Nanobody substitutions at the surface of ribosomal silencing factor RsfS

The surface that the starting nanobody covered on bacterial RsfS comprised a largely hydrophobic stretch of β-strands, an adjoining helix, and loops bearing tyrosines and charged side chains. All structures and changes in binding described here were predicted, and none was measured.

Target sequence: MTSDELVKKIADLALDKKAKQITILNLKEIIDYADYFILMTGESSLQIKAISDHIEDELAKQGIKAYSKEGYDYLRWVLLDYVDVVVHIFNHETREFYGIERLYADAKMELITEEEL

Starting nanobody: QVQLQESGGGLVQPGGSLRLSCSASGSLSSIDEVGWYRQALGKQRELVANIDSARDTYYIDSVKGRFTISRDNAKNMVYLQMNSLKPEDTAVYFCNALKPEMYGKIHLSDYWGQGTQVTVSS

Computed backbone of the complex, before any changes:
Amino acid sequence: MTSDELVKKIADLALDKKAKQITILNLKEIIDYADYFILMTGESSLQIKAISDHIEDELAKQGIKAYSKEGYDYLRWVLLDYVDVVVHIFNHETREFYGIERLYADAKMELITEEEL
Amino acid sequence: QVQLQESGGGLVQPGGSLRLSCSASGSLSSIDEVGWYRQALGKQRELVANIDSARDTYYIDSVKGRFTISRDNAKNMVYLQMNSLKPEDTAVYFCNALKPEMYGKIHLSDYWGQGTQVTVSS
Repeated sequence: MTSDELVKKIADLALDKKAKQITILNLKEIIDYADYFILMTGESSLQIKAISDHIEDELAKQGIKAYSKEGYDYLRWVLLDYVDVVVHIFNHETREFYGIERLYADAKMELITEEEL
Repeated sequence: QVQLQESGGGLVQPGGSLRLSCSASGSLSSIDEVGWYRQALGKQRELVANIDSARDTYYIDSVKGRFTISRDNAKNMVYLQMNSLKPEDTAVYFCNALKPEMYGKIHLSDYWGQGTQVTVSS
């Protein structure tokens, strides 16, 4: 599965669990270790867990396993590293404070909204 | 590397108070997030209280108004004041620090203490 296909699959899986503010950052010409970040917001620790587990479980059915998983014990910022695609699942407050979008303001950004469902 | 050590746990009657302390070996910076978690017997570890780098606090509903988290970065200390304790507060309480690394590859490092037992019973 290409990184282009993987990031779109992850976006669909996040929508299955009602993730908000799903944002794809294209980093192919910005950094050298990943092609995409996909950012999303869960409204509770329980929802962040559900989003994270759903992404992992569904990708595992296709033989795709994260290289690493960080922040899962806290459920305020979960990072799933699929090498070419890095998934960031935040609560709202944490996302606003660290401002990953502002750090990578030069990246092409694609917003996935609930109205596109 | 950060090492965390909790203290202040113990046995207390319902309605009583305890103050948990967490000392850190190493500097807690303004970007680090610190919190208290608890794990009751047979249950998963759950967040209790968090104080983020902007000093905003978060509490789970069951402890709001009873527990107060604070931090003293100059002393590398995090505190949890627990008032009006109830039997359901019985658990091992863990101090935690989350240290985002934002240079180069983004990485989240977490550090946990060994835990301190809090027991609330008559």

Numbering is sequential along each chain, with no antibody scheme. Each mutant was compared with the parent sequence, meaning the best design up to that point. Substituted residues always belong to the binder, and the partners they touch to the target.

Mutant 1. M102W replaced a CDR3 methionine that rested against target Ile100. It was predicted to impair binding severely. No reliable complex emerged, perhaps because a rigid indole could not fit where the flexible methionine had.

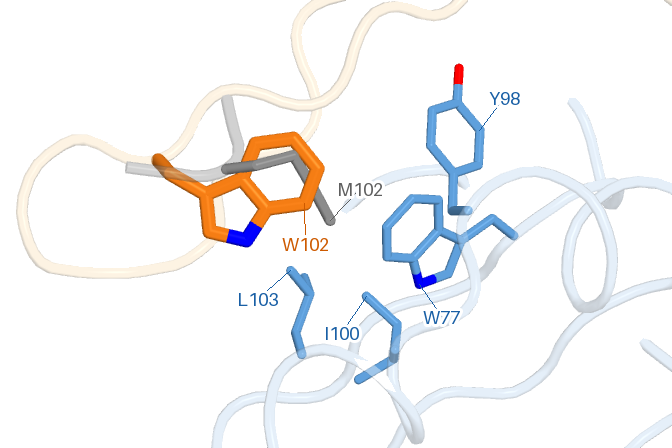
M102W near target Trp77, Tyr98, Ile100 and Leu103, with the old side chain gray, the new one orange and target residues blue. In every panel, a dashed line is a polar contact in that particular model; the text follows the consensus of the predictions, so the two can differ.

Mutant 2. L98M+L108S+Y111W altered CDR3, where Leu98 touched target Tyr74 and Tyr111 had no steady partner. Leu108 lay against Glu70, Trp77 and Leu79, its backbone hydrogen-bonded to Glu70. Expected affinity fell sharply, and the binder could not be placed confidently. Serine would leave that hydrophobic patch uncovered, although it was not tested alone.

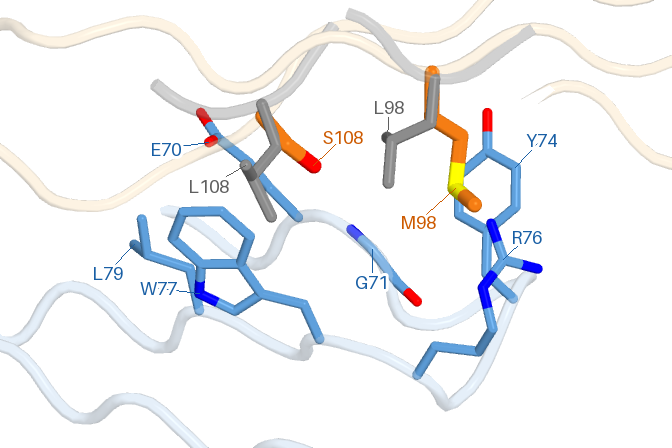
L108S+L98M laid onto the parent pose, near target Glu70, Tyr74, Trp77 and Leu79.

Mutant 3. D32N+E33D+D52N changed three acids in CDR1 and CDR2. Only Glu33 had steady contacts, a salt bridge to target Arg76 and a hydrogen bond and packing with Tyr98. The set was predicted to improve binding and became the parent sequence. Asn32 hydrogen-bonded to Glu93, Thr94 and, through backbone, Tyr98, and packed against Phe97 and Tyr98. Asp33 kept the salt bridge, while Asn52 grazed Glu93. Removing two negative charges near that glutamate may have eased the approach to the helix.

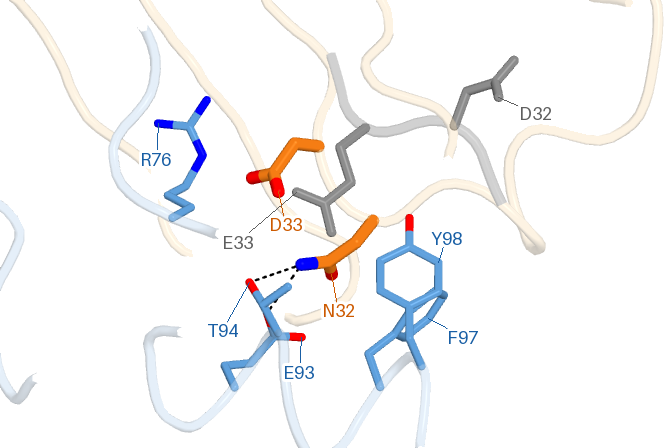
E33D+D32N with target Arg76, Glu93, Thr94, Phe97 and Tyr98.

Mutant 4. A54L enlarged a CDR2 residue with no consistent target contact. By the model, this mutant was far less likely to bind. It had no dependable pose, and the contacts did not explain why.

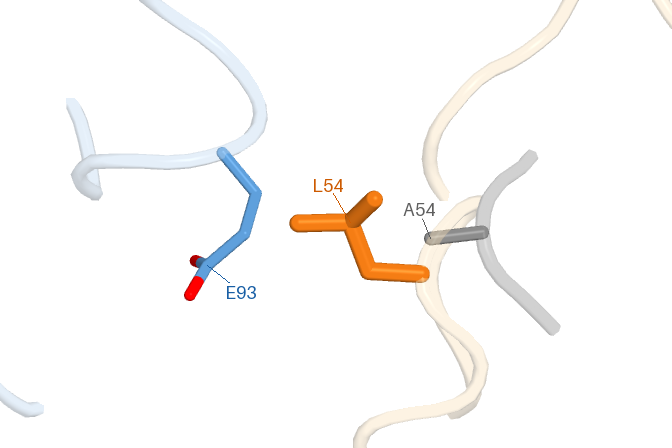
A54L beside target Glu93.

Mutant 5. A54I+L98Y+G104M changed the same alanine, along with Leu98, which now only brushed target Tyr74 and Tyr98, and Gly104, which brushed Tyr33 and Tyr104. Predicted binding was essentially unchanged, and the parent was kept. Ile54 reached Glu93, so a larger side chain could fit there. Tyr98 of the binder packed against Gly71 and Tyr74 and hydrogen-bonded to the Trp77 backbone, but these additions brought no net benefit.

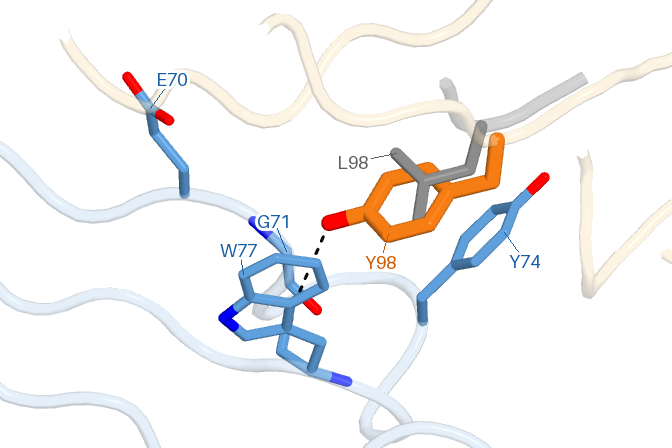
L98Y with target Glu70, Gly71, Tyr74 and Trp77.

Mutant 6. I31K+N32L+K105S replaced Ile31, in light contact with target Phe97 and Tyr98; Asn32, bonded to the helix; and Lys105, which lay on Tyr33 and paired with Asp81. The combination was predicted to destabilize the complex greatly, leaving no credible arrangement. Giving up side-chain hydrogen bonds and a salt bridge together was a plausible cause.

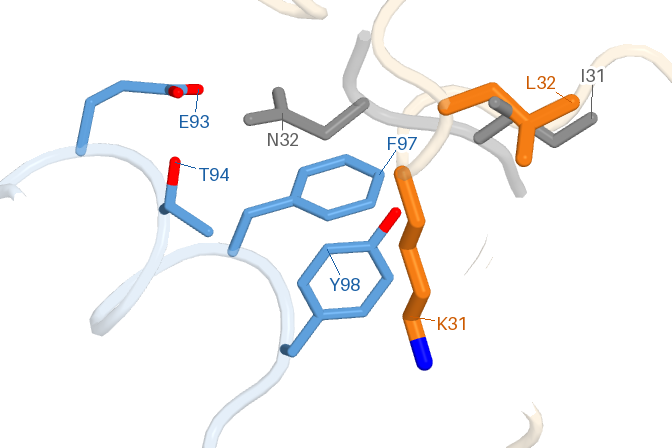
N32L+I31K laid onto the parent pose, near target Glu93, Thr94, Phe97 and Tyr98.

Mutant 7. I106P replaced the CDR3 isoleucine nestled among target Phe37, Trp77, Leu79 and His88. It was expected to reduce affinity and was dropped. Proline kept Phe37 and His88 and gained Tyr33, but lost Trp77 and Leu79. Its compact ring probably filled the pocket less well, even though binder Met102 now reached Trp77.

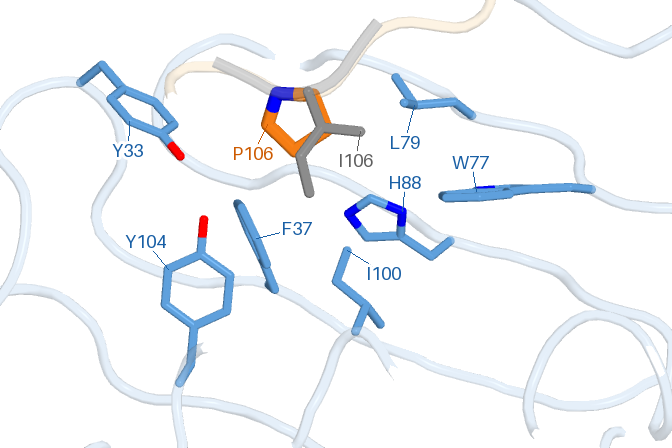
I106P among target Tyr33, Phe37, Trp77, Leu79 and His88.

Mutant 8. N32F+N50D+L98I changed the helix-bound Asn32, CDR2 Asn50 at the edge of target Arg76, and the lightly engaged Leu98. The model made binding much less likely and offered no trustworthy pose. Phenylalanine could not reproduce the amide's hydrogen bonds, but the other substitutions may also have contributed.

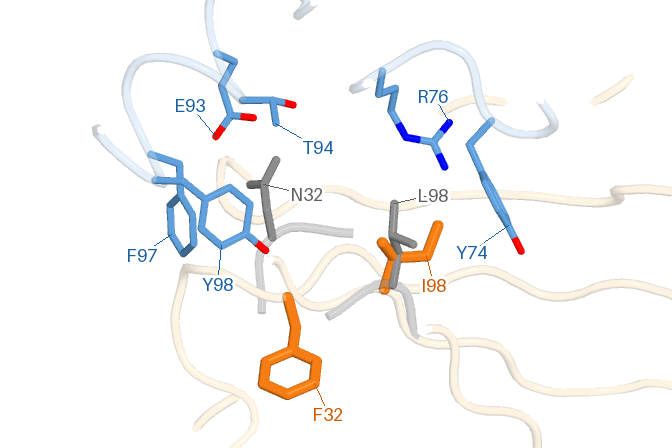
N32F+L98I laid onto the parent pose, near target Tyr74, Arg76, Glu93 and Phe97.

Mutant 9. I31T+N32Y+D33G rewrote the CDR1 stretch that ran along the target helix and paired with Arg76. A large loss of affinity was predicted. The binder found no settled position, possibly because the Asn32 hydrogen bonds and Asp33 salt bridge were disrupted together.

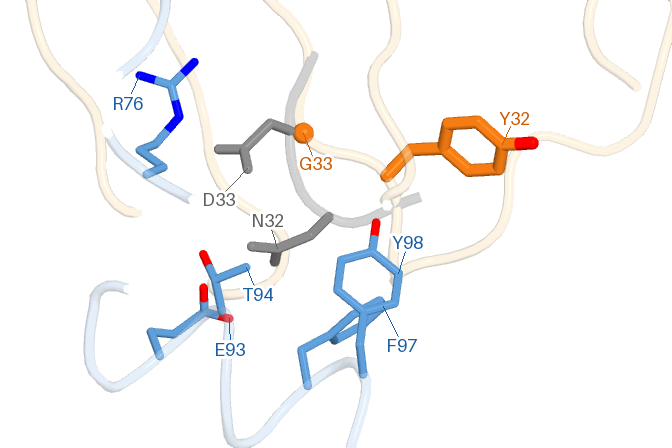
N32Y+D33G laid onto the parent pose, near target Arg76, Glu93, Thr94 and Tyr98.

Mutant 10. S30L+D33F+G104V changed Ser30, which skimmed target Phe97 and Tyr98; Asp33, the partner of Arg76; and Gly104, near Tyr33. These were predicted to impair binding badly, with no convincing complex. Loss of the acid may have mattered, as may β-branching in the CDR3 loop.

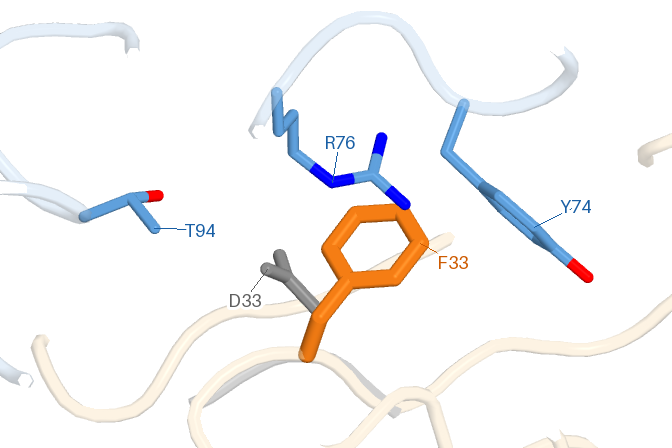
D33F laid onto the parent pose, near target Tyr74, Arg76 and Thr94.

Mutant 11. S53R+A54K+L98G replaced Ser53, which sat against target Phe97, its unengaged neighbor Ala54, and Leu98 near Tyr74. The modelled complex was strongly destabilized, and its geometry was uncertain. Two long cations may have crowded the helix, or glycine may have loosened CDR3.

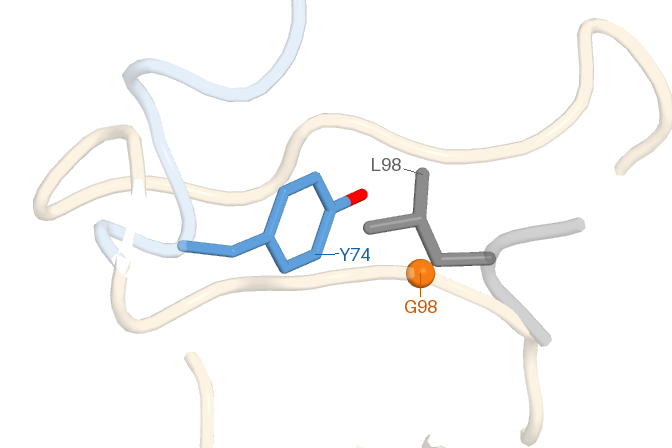
L98G laid onto the parent pose, beside target Tyr74.

Mutant 12. N32Y+N96F+L98F put aromatic rings at helix-bound Asn32 and at two CDR3 positions that lightly touched target Tyr74. Affinity was expected to drop steeply, and no pose was reliable. Every replacement of Asn32 had fared poorly, though always alongside other substitutions.

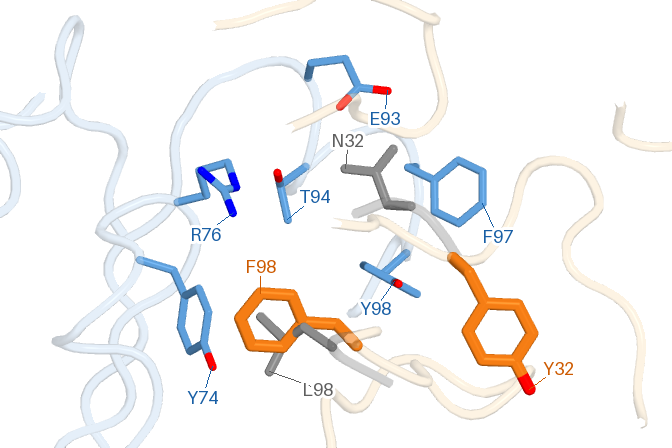
N32Y+L98F laid onto the parent pose, near target Tyr74, Glu93, Phe97 and Tyr98.

Mutant 13. S53N changed only the CDR2 serine against target Phe97. It was predicted to improve binding greatly and was carried forward. Asn53 retained that contact, and binder Ala54 now packed against Glu93. The slightly larger, neutral side chain may have seated the loop better, although the contacts changed little for so large a gain.

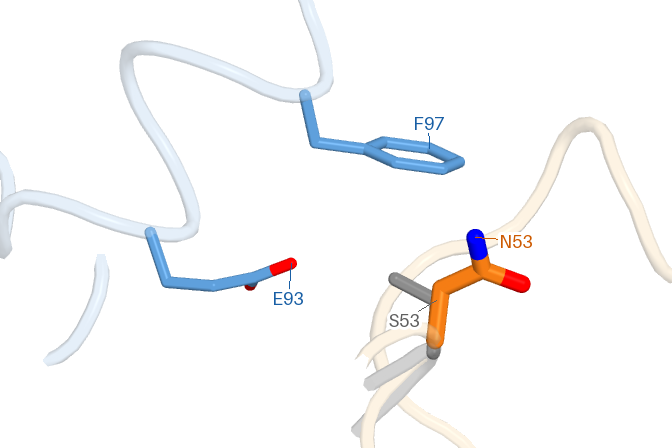
S53N with target Glu93 and Phe97.

Mutant 14. P100V+G104Y+K105R altered CDR3. Pro100 lay against target Trp77 and Tyr98, Gly104 made a backbone hydrogen bond to Tyr33, and Lys105 touched Tyr33 and paired with Asp81. The trio was expected to enhance affinity and became the parent sequence. All those contacts persisted, but the binder shifted. Its Asp33 hydrogen-bonded to target Tyr98, framework Tyr37 bonded to the Tyr74 backbone, and framework Leu47 met Arg76. Asn32 lost Glu93, Thr94 and Phe97. The gain may have come from this reseating and could not be assigned to one substitution.

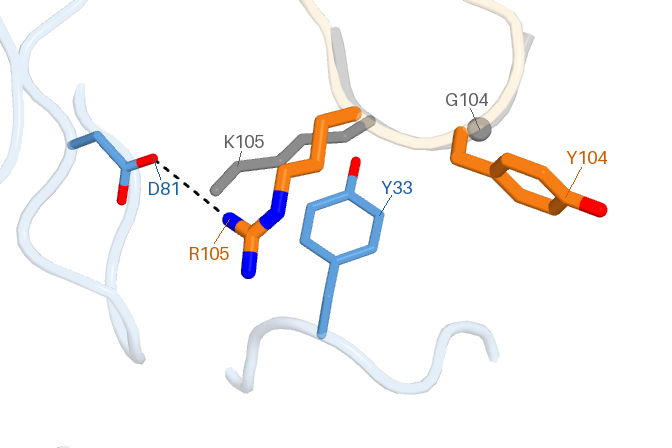
K105R+G104Y with target Tyr33 and Asp81.

Mutant 15. N52M replaced a CDR2 asparagine that now rested on target Phe97. By the model, the mutant was less likely to bind. Methionine touched both Glu93 and Phe97, and binder Asp33 gained Tyr74 and Arg76 as partners but lost Tyr98. Ala54 also left Phe97, suggesting that the longer side chain disturbed the fit along the helix.

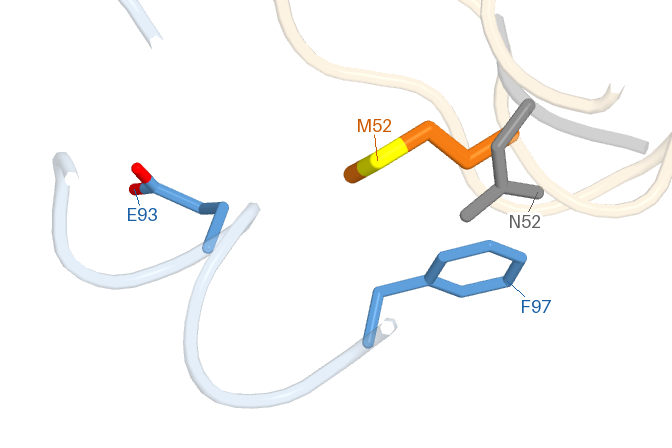
N52M with target Glu93 and Phe97.

Mutant 16. N52F+N96F+D110N changed Asn52 again, plus two CDR3 residues against target Tyr74, of which Asp110 also lay near the like-charged Asp73. Binding was predicted to be heavily impaired. Phe52 spread over Glu93, Thr94 and Phe97, and Ala54 again lost Phe97, while Phe96 and Asn110 kept Tyr74. Bulk at position 52 may have outweighed any relief of repulsion.

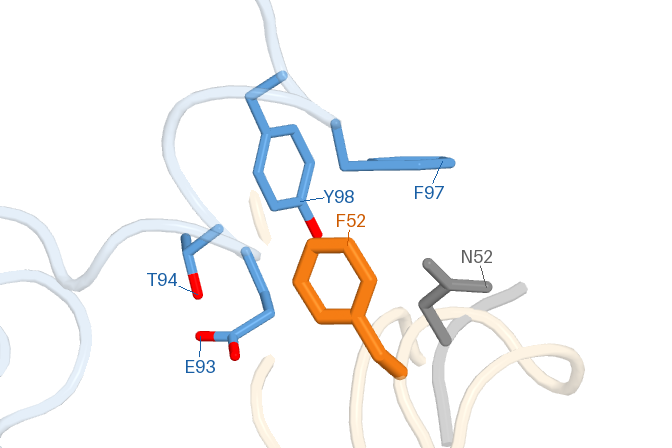
N52F with target Glu93, Thr94, Phe97 and Tyr98.

Mutant 17. D33G+Y58R+D110E replaced Asp33, hydrogen-bonded to target Tyr98; CDR2 Tyr58, against Glu93; and Asp110, beside Tyr74. The set was predicted to destabilize the complex markedly. Arg58 paired with Glu96 and Glu110 with Arg76, but the binder moved. It lost the Asp33 hydrogen bond, the Tyr37 bond to the Tyr74 backbone, and the packing of Leu47 and Asn50 on Arg76. Two new salt bridges apparently did not compensate.

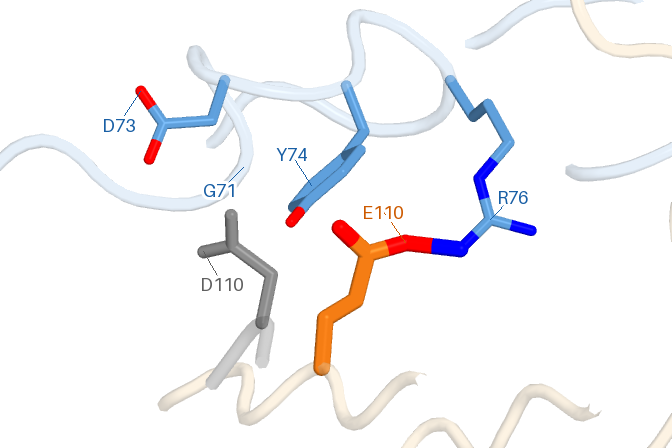
D110E with target Gly71, Asp73, Tyr74 and Arg76.

The best design was mutant 14, carrying D32N+E33D+D52N+S53N+P100V+G104Y+K105R. Its interface was modelled with confidence, and it was predicted to bind far better than the starting nanobody.

Final sequence: QVQLQESGGGLVQPGGSLRLSCSASGSLSSINDVGWYRQALGKQRELVANINNARDTYYIDSVKGRFTISRDNAKNMVYLQMNSLKPEDTAVYFCNALKVEMYYRIHLSDYWGQGTQVTVSS

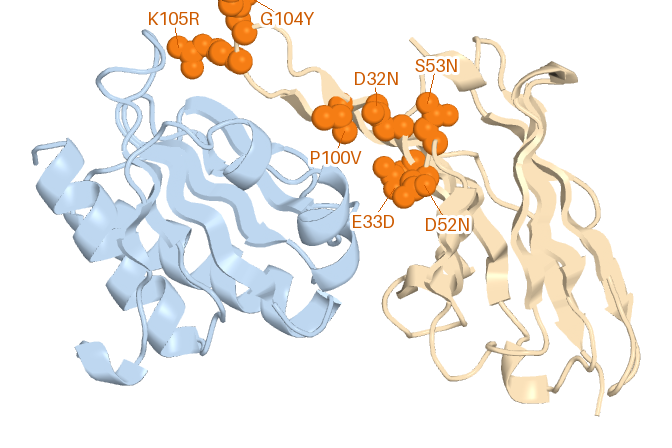
The final complex, with the target pale blue, the binder pale orange and side chains that differ from the start as orange spheres.

On the target's strands, the predictions favored aliphatic CDR3 side chains: Ile106 among Phe37, Trp77, Leu79 and His88, Leu108 over Trp77 and Leu79, and Val100 between Trp77 and Tyr98. Polar anchors bordered them, with a cation at binder position 105 facing Asp81 and hydrogen bonds from positions 107 and 108 to Glu70. Binder Tyr37, Asn96, Leu98 and Asp110 surrounded target Tyr74.

Along the helix bearing Glu93, Phe97 and Tyr98, the predictions favored modest polar side chains: asparagines at binder positions 32, 52 and 53 and aspartate at 33, with only Asn53 shown to help on its own. Single substitutions argued against Met52, Leu54, Trp102 and Pro106, and combinations cautioned against hydrophobic or aromatic residues at 32 and removal of the acid at 33. Extra contacts or salt bridges did not by themselves improve predicted binding.